# Nanobody changes at a helical site on a carboxymuconolactone decarboxylase family protein

A lysine projecting from a helix marked the site, where it met both CDR1 and CDR3 of the starting nanobody. It belonged to the target, a carboxymuconolactone decarboxylase family protein from Rhodobacterales. None of these binders was made or assayed; all structures and binding effects are computed predictions.

Target sequence: MSPAYADNLGRGRDVSERVMPGLEAALAARYDAWLPGFSEWQIGTVYGGVYGRDGADLKTRQIATVAALAVLGDAVRPQMKIHVKAALDLGISPREICEIVMQMALYGGFPAAINALNATLEVFEAEGLEP

Starting nanobody: DVQLQESGGGSVQAGGSLTLSCTASGLFFLIVIMGWYRQAPGKERELIATINSRGIAKYKDSVQGRFIITRDNTGDNTKSTVTLQMNRLKPEDTAVYYCNTEDIALHEETWGQGTRVTVSS

Computed backbone of the complex, before any changes:
Amino acid sequence: MSPAYADNLGRGRDVSERVMPGLEAALAARYDAWLPGFSEWQIGTVYGGVYGRDGADLKTRQIATVAALAVLGDAVRPQMKIHVKAALDLGISPREICEIVMQMALYGGFPAAINALNATLEVFEAEGLEP
Amino acid sequence: DVQLQESGGGSVQAGGSLTLSCTASGLFFLIVIMGWYRQAPGKERELIATINSRGIAKYKDSVQGRFIITRDNTGDNTKSTVTLQMNRLKPEDTAVYYCNTEDIALHEETWGQGTRVTVSS
């Protein structure tokens, strides 16, 4: 029997270093002075308590995250870019990412999907990727 | 806050070499492009080289083949060091060289204080 939520922070650190290396340190540097414990809470809750659960693998979870952020529209553009990068680093192809983002036009409308696709292409350019 | 520490400037004779270094700390996101610009007296600042987090470099034509940019992300994921190896220097390379970071997710830039390079004939 796998541990049932016995150490969300420990699991969160393991998972977040696979998905977004250095994220805890970055969150700590930016937010912890104003919100004591925020970085640990964020890592434990998101990456330990949700992404680290059995039942869906990390690639599937990042595809779902990219899709959800695409529907939320341009207000979450920085989070969209971060999660597109995480998806690439997990081995999800640029073409598959574009297909998923475009698919979200059906659920969030074309303006949101086009904004998300443009954010995606900015990440591709920054990563040196070509069609 | 992103902080940039530059080093390595100075004076050399034409044909010589110099190495510039820039360490960025306080990086927030994983999508950071680092680069070098230069500004000669009386001229506009120009981009000369960039390198992304995957180590892919791009160069201005006038320095292609003479300058080499490399990037080393140390064990602290909030730090990156870029190095610009400048070879076969010419008097027209005389300028103040500025390190730059661009956070692609936040759309934020940070600039170094500048490092003087003087190349005499």
């Amino acid at each position: 029997m796998s541990p049932a939520y016995a150490d969300n922070l420990g699991r969160g650190r393991d998972v977040s270093e696979r998905v977004m290396p250095g994220l805890e340190a970055a969150l700590a540097a930016r937010y912890d002075a104003w919100l004591p414990g925020f970085s640990e809470w964020q890592i434990g809750t998101v990456y330990g308590g949700v992404y680290g659960r059995d039942g869906a693998d990390l690639k599937t979870r990042q595809i779902a995250t990219v899709a959800a952020l695409a529907v939320l529209g341009d207000a979450v553009r920085p989070q969209m870019k971060i999660h597109v990068k995480a998806a690439l680093d997990l081995g999800i192809s640029p073409r598959e990412i574009c297909e998923i983002v475009m698919q979200m036009a059906l659920y969030g409308g074309f303006p949101a999907a086009i904004n998300a696709l443009n954010a995606t292409l900015e990440v591709f350019e920054a990563e040196g990727l070509e069609p | 806050d992103v902080q940039l520490q530059e080093s390595g400037g100075g004076s050399v004779q034409a044909g010589g070499s110099l190495t510039l270094s820039c360490t960025a700390s306080g990086l927030f996101f994983l999508i950071v492009i680092m680069g070098w610009y230069r500004q000669a007296p009386g001229k506009e600042r120009e981009l000369i080289a960039t390198i992304n987090s995957r180590g892919i470099a791009k160069y201005k034509d006038s320095v292609q083949g003479r300058f080499i940019i490399t990037r080393d992300n140390t064990g602290d994921n909030t730090k990156s060091t870029v190095t610009l190896q400048m070879n076969r220097l010419k008097p027209e390379d005389t300028a103040v060289y500025y390190c730059n970071t661009e956070d692609i997710a936040l759309h934020e830039e940070t600039w170094g204080q500048g490092t003087r390079v003087t190349v005499s004939s």

Numbering runs sequentially along each chain, not by an antibody scheme. Every change was made in the binder, and each mutant was built on and compared with the best design so far.

1. The first mutant combined F to Q at position 28 with I to V at position 33, both in CDR1. F28 had rested on target A26 and R30, and I33 on target A126. The pair was predicted to be deleterious and was dropped. V33 still touched A126, while Q28 traded packing for a hydrogen bond to R30. Losing the ring may have mattered, but the two changes were not separated.

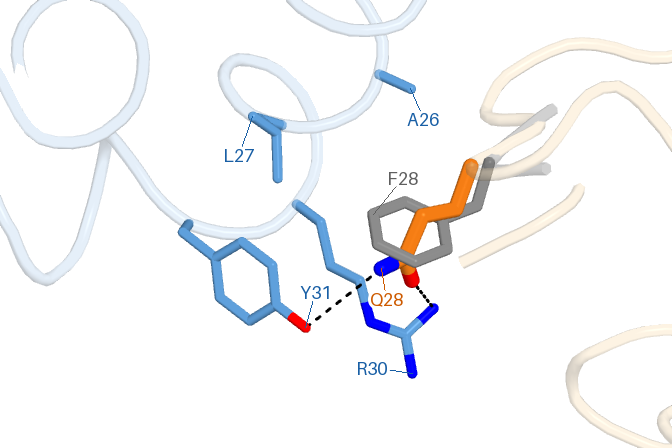
F to Q at position 28, with the old side chain gray, the new one orange, and target A26, L27, R30 and Y31 blue. These views use one predicted model apiece and draw its polar contacts as dashes; only those that persist from model to model count as bonds in the text.

2. I to V at position 33 was next paired with R to M at position 54, in CDR2. I33 had touched target A126, and R54 had formed a salt bridge and hydrogen bond with target E127. This mutant was predicted to be strongly deleterious. M54 kept only packing against E127, and V33 had no stable contact. Neither change could be blamed alone.

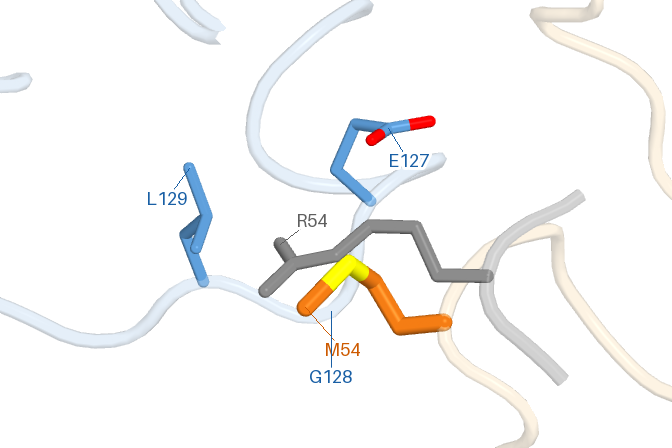
R to M at position 54, beside target E127, G128 and L129.

3. L to F at position 30 replaced a CDR1 leucine lying against target M20, P21 and K85. The change was predicted to be beneficial and was carried forward. F30 contacted target M20, I82, K85 and A86, suggesting that the larger ring better filled the space between loop and helix.

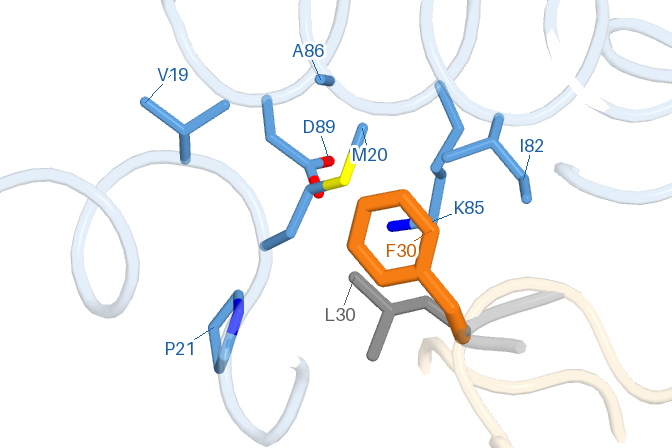
L to F at position 30, among target M20, P21, I82, K85 and A86.

4. In CDR2, N to M at position 52 replaced an amide hydrogen-bonded to the backbone of target A126 and E127. The effect was predicted to be deleterious. M52 merely packed against A126, and binder S53 lost its bond to E127. Exposed backbone probably favored a short polar partner.

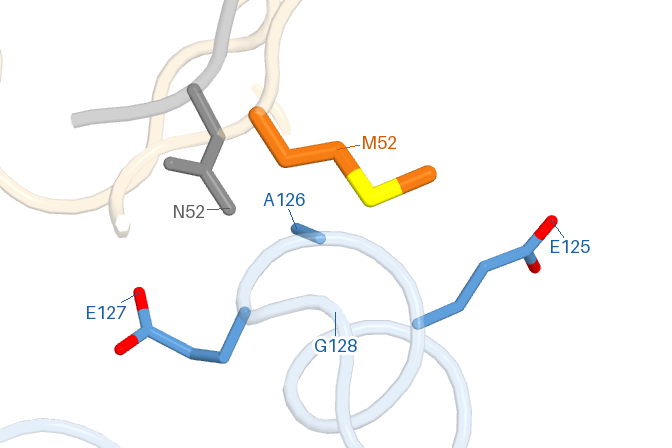
N to M at position 52, near target A126 and E127.

5. I to L at position 56 altered a CDR2 residue that only grazed target E127. Predicted to be neutral, the change was not kept. L56 just brushed target E127 and G128, apparently too peripheral for its branching to matter.

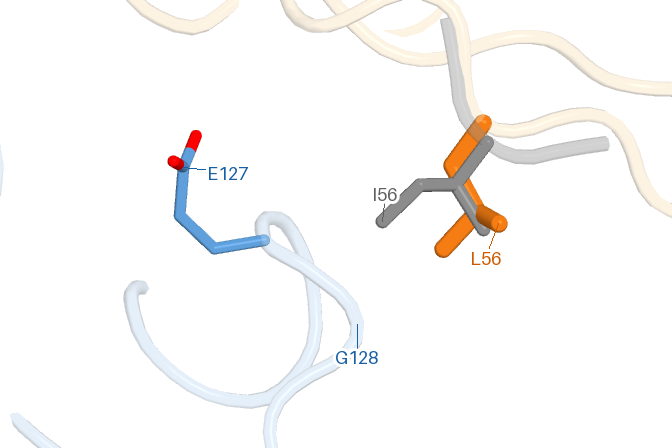
I to L at position 56, beside target E127 and G128.

6. F to A at position 28 removed a ring that now lay on target G22, L23 and A26. This was predicted to be deleterious. The alanine scarcely reached A26, and binder F30 lost contact with target K85 and A86. The ring may therefore have both covered the target and positioned its neighbor.

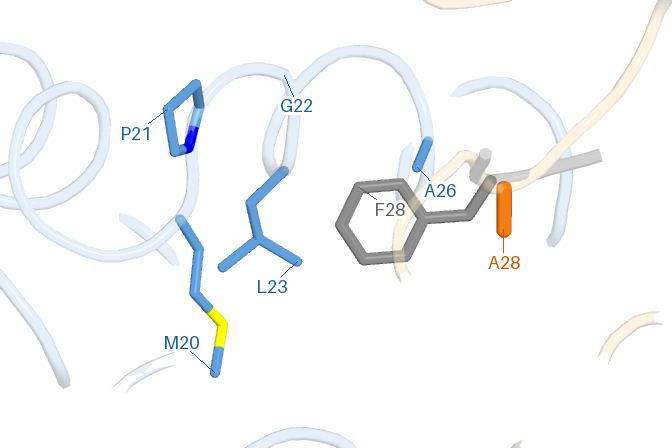
F to A at position 28, with target G22, L23 and A26.

7. F to R at position 30 put a charge where the ring had met target M20, I82, K85 and A86. The mutant was predicted to be deleterious. R30 made only glancing contact with target P21 and K85, and several contacts elsewhere disappeared. A positive side chain was probably ill suited to a largely nonpolar patch bordered by lysine.

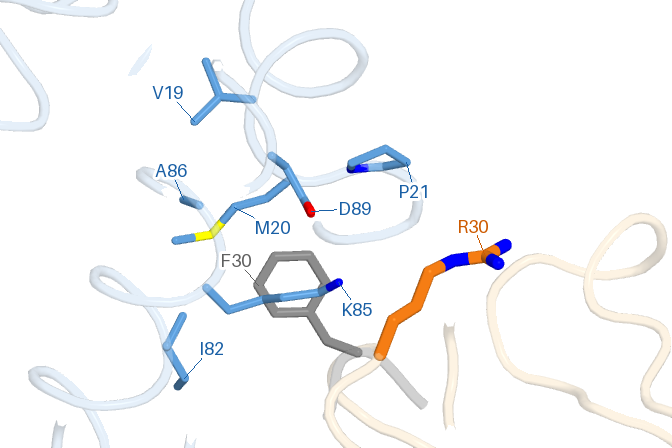
F to R at position 30, among target M20, P21, I82 and K85.

8. In CDR3, I to D at position 104 changed a residue that packed against target A126 and hydrogen-bonded through its own backbone to target K81. Aspartate was predicted to be strongly deleterious. The complex could not be modelled reliably, so no new contacts could be read. The cost of burying a carboxylate was one possible cause.

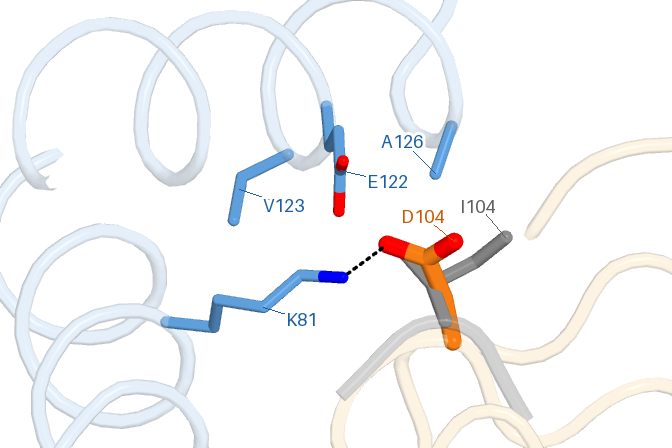
I to D at position 104, near target K81, E122, V123 and A126.

9. N to I at position 52 placed a branched hydrocarbon where asparagine had bonded to the backbone of target A126 and E127. It was predicted to be deleterious. I52 packed against both residues but, as with methionine, nonpolar contact apparently could not replace the hydrogen bonding.

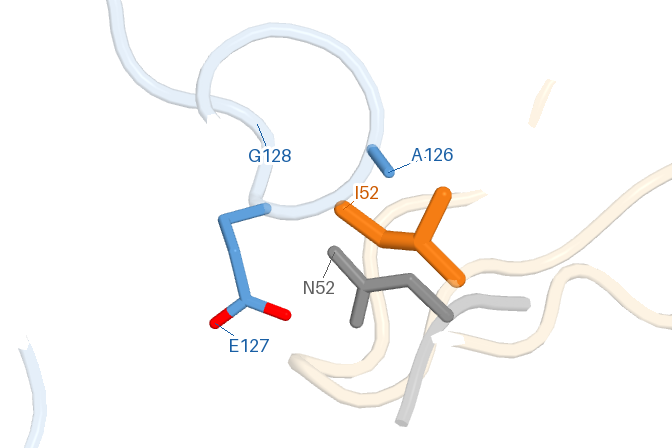
N to I at position 52, beside target A126, E127 and G128.

10. This mutant joined F to I at position 28 with I to W at position 104. F28 had covered target G22, L23 and A26, while I104 had engaged target K81 and A126. Together the changes were predicted to be strongly deleterious, and no dependable binding arrangement emerged. Tryptophan may have been too bulky, although its effect was not isolated.

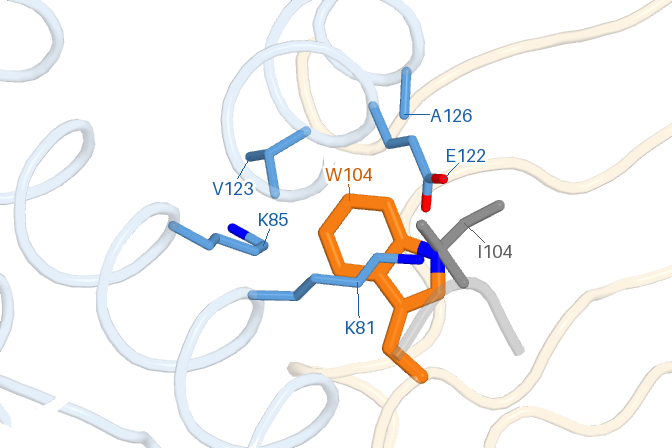
I to W at position 104, with target K81, K85, V123 and A126.

11. I to L at position 31 shifted the branch point of a CDR1 side chain lying against target K81 and K85. Leucine was predicted to be beneficial and joined F30 in the best design so far. It kept both lysine contacts and also reached target V123, which suggested a better fit of shape at the same size.

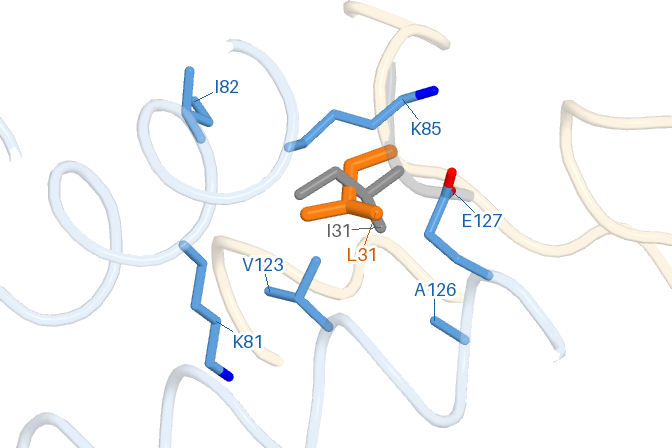
I to L at position 31, among target K81, K85 and V123.

12. F to I at position 28 was then made alone, with the ring now spanning target M20, G22, L23, A26 and I82. The change was predicted to be deleterious. I28 retained only A26, and binder framework residue N77 exchanged its contacts with target P21 for a hydrogen bond to target E17. Hydrophobicity without the ring's breadth seemed insufficient.

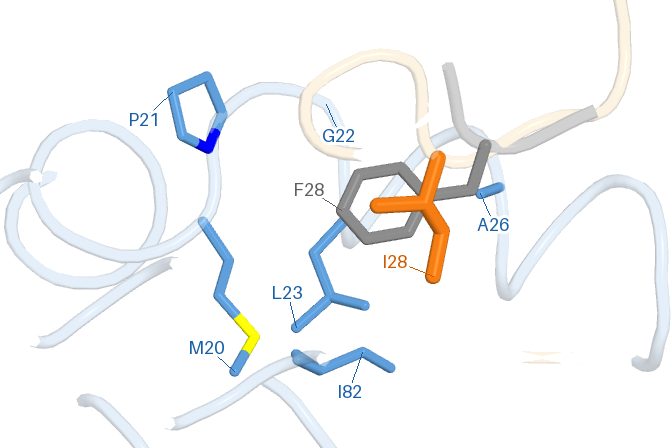
F to I at position 28, with target M20, G22, L23, A26 and I82.

13. L to G at position 31 accompanied S to N at position 53, in CDR2. L31 had contacted target K81, K85 and V123, and S53 had hydrogen-bonded to target E127. The combination was predicted to be strongly deleterious. G31 hardly touched target I82, N53 bonded to K85 instead, and binder N52 lost both bonds to the target backbone. A cavity left by leucine was plausible, but either change could have contributed.

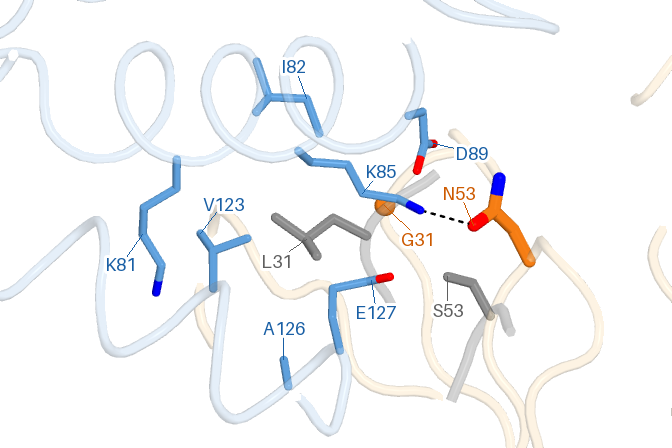
L to G at position 31 and S to N at position 53, near target K81, K85, V123 and E127.

14. F to Y at position 30 added a hydroxyl to the ring among target M20, P21, I82, K85 and A86. The result was predicted to be neutral, so F30 stayed. Y30 preserved most of the packing and hydrogen-bonded to target D89 and the backbone of V19 and A86. Those bonds may only have repaid the cost of removing the hydroxyl from water.

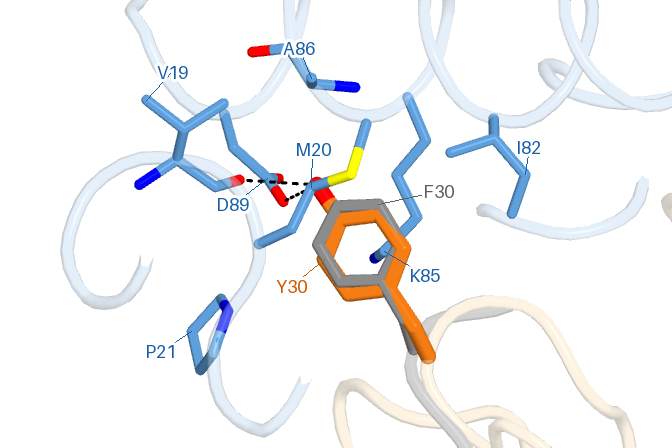
F to Y at position 30, among target V19, M20, I82, A86 and D89.

15. I to F at position 56 enlarged the residue skimming target E127 and G128. It was predicted to be neutral and was set aside. Even the ring only grazed G128, consistent with a position at the edge of the interface.

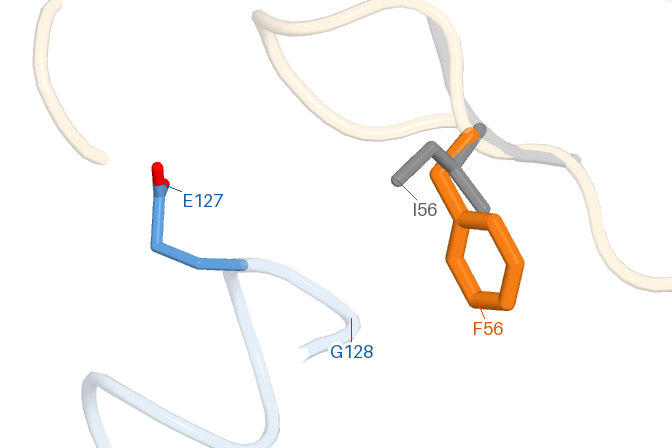
I to F at position 56, beside target E127 and G128.

16. Two CDR3 changes came together, L to E at position 106 and H to E at position 107. L106 had leaned on target P78, whereas H107 had no consistent partner. The pair was predicted to be beneficial, and both were kept. E106 still touched P78, and E107 formed salt bridges with target R77 and K81. These attractions probably outweighed repulsion from nearby target E122, though neither change was tried alone.

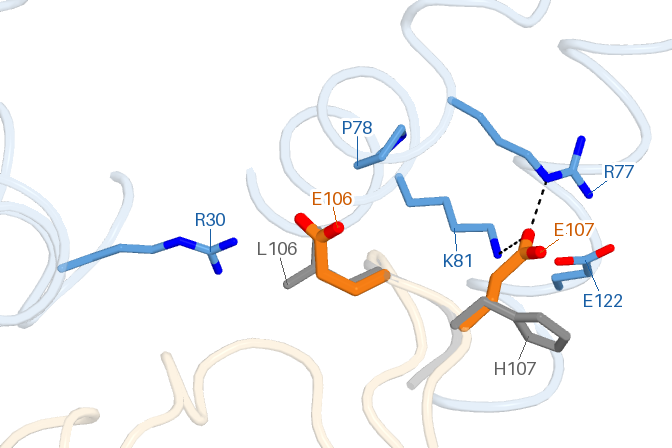
L to E at position 106 and H to E at position 107, near target R77, P78, K81 and E122.

17. R to G at position 54 removed a side chain that packed against and salt-bridged target E127. The change was predicted to be neutral and was not adopted. G54 made no lasting contact, and binder N52 and S53 lost their bonds to E127. The contacts did not explain this tolerance, which cautioned against blaming the salt bridge's loss for the outcome of mutant 2.

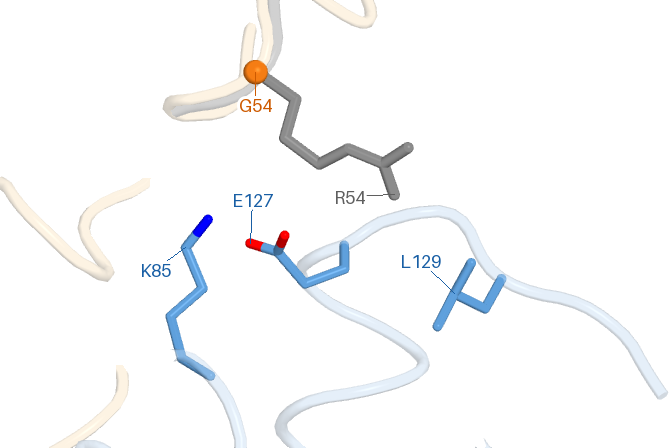
R to G at position 54, with target K85, E127 and L129.

The best design overall was mutant 16, carrying F30, L31, E106 and E107. Together these changes were predicted to be strongly beneficial relative to the start, and the interface was modelled with confidence.

Final nanobody: DVQLQESGGGSVQAGGSLTLSCTASGLFFFLVIMGWYRQAPGKERELIATINSRGIAKYKDSVQGRFIITRDNTGDNTKSTVTLQMNRLKPEDTAVYYCNTEDIAEEEETWGQGTRVTVSS

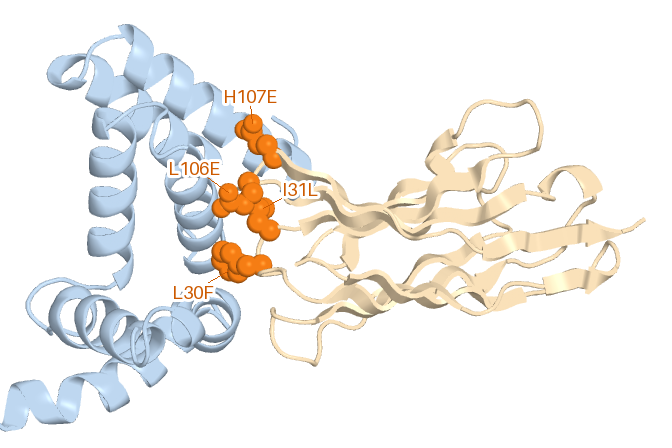
The final complex, with the target pale blue, the binder pale orange and side chains that differ from the start as orange spheres.

Against this target, the predictions favored a hydrophobic CDR1: phenylalanine at position 28 over target G22, L23 and A26, an aromatic ring at 30 between target M20 and I82, and leucine at 31 against target K81, K85 and V123. They also favored asparagine at 52 for bonding to the target backbone, isoleucine at 104 beside target A126, and the glutamate pair at 106 and 107 near target R77, P78 and K81. Position 56 accepted other hydrophobic residues, and 54 tolerated glycine. The changes to avoid were smaller side chains at 28, arginine at 30, nonpolar residues at 52 and aspartate at 104. Glycine at 31, valine at 33, asparagine at 53, methionine at 54 and tryptophan at 104 remained suspect, having appeared only in double mutants predicted to be deleterious.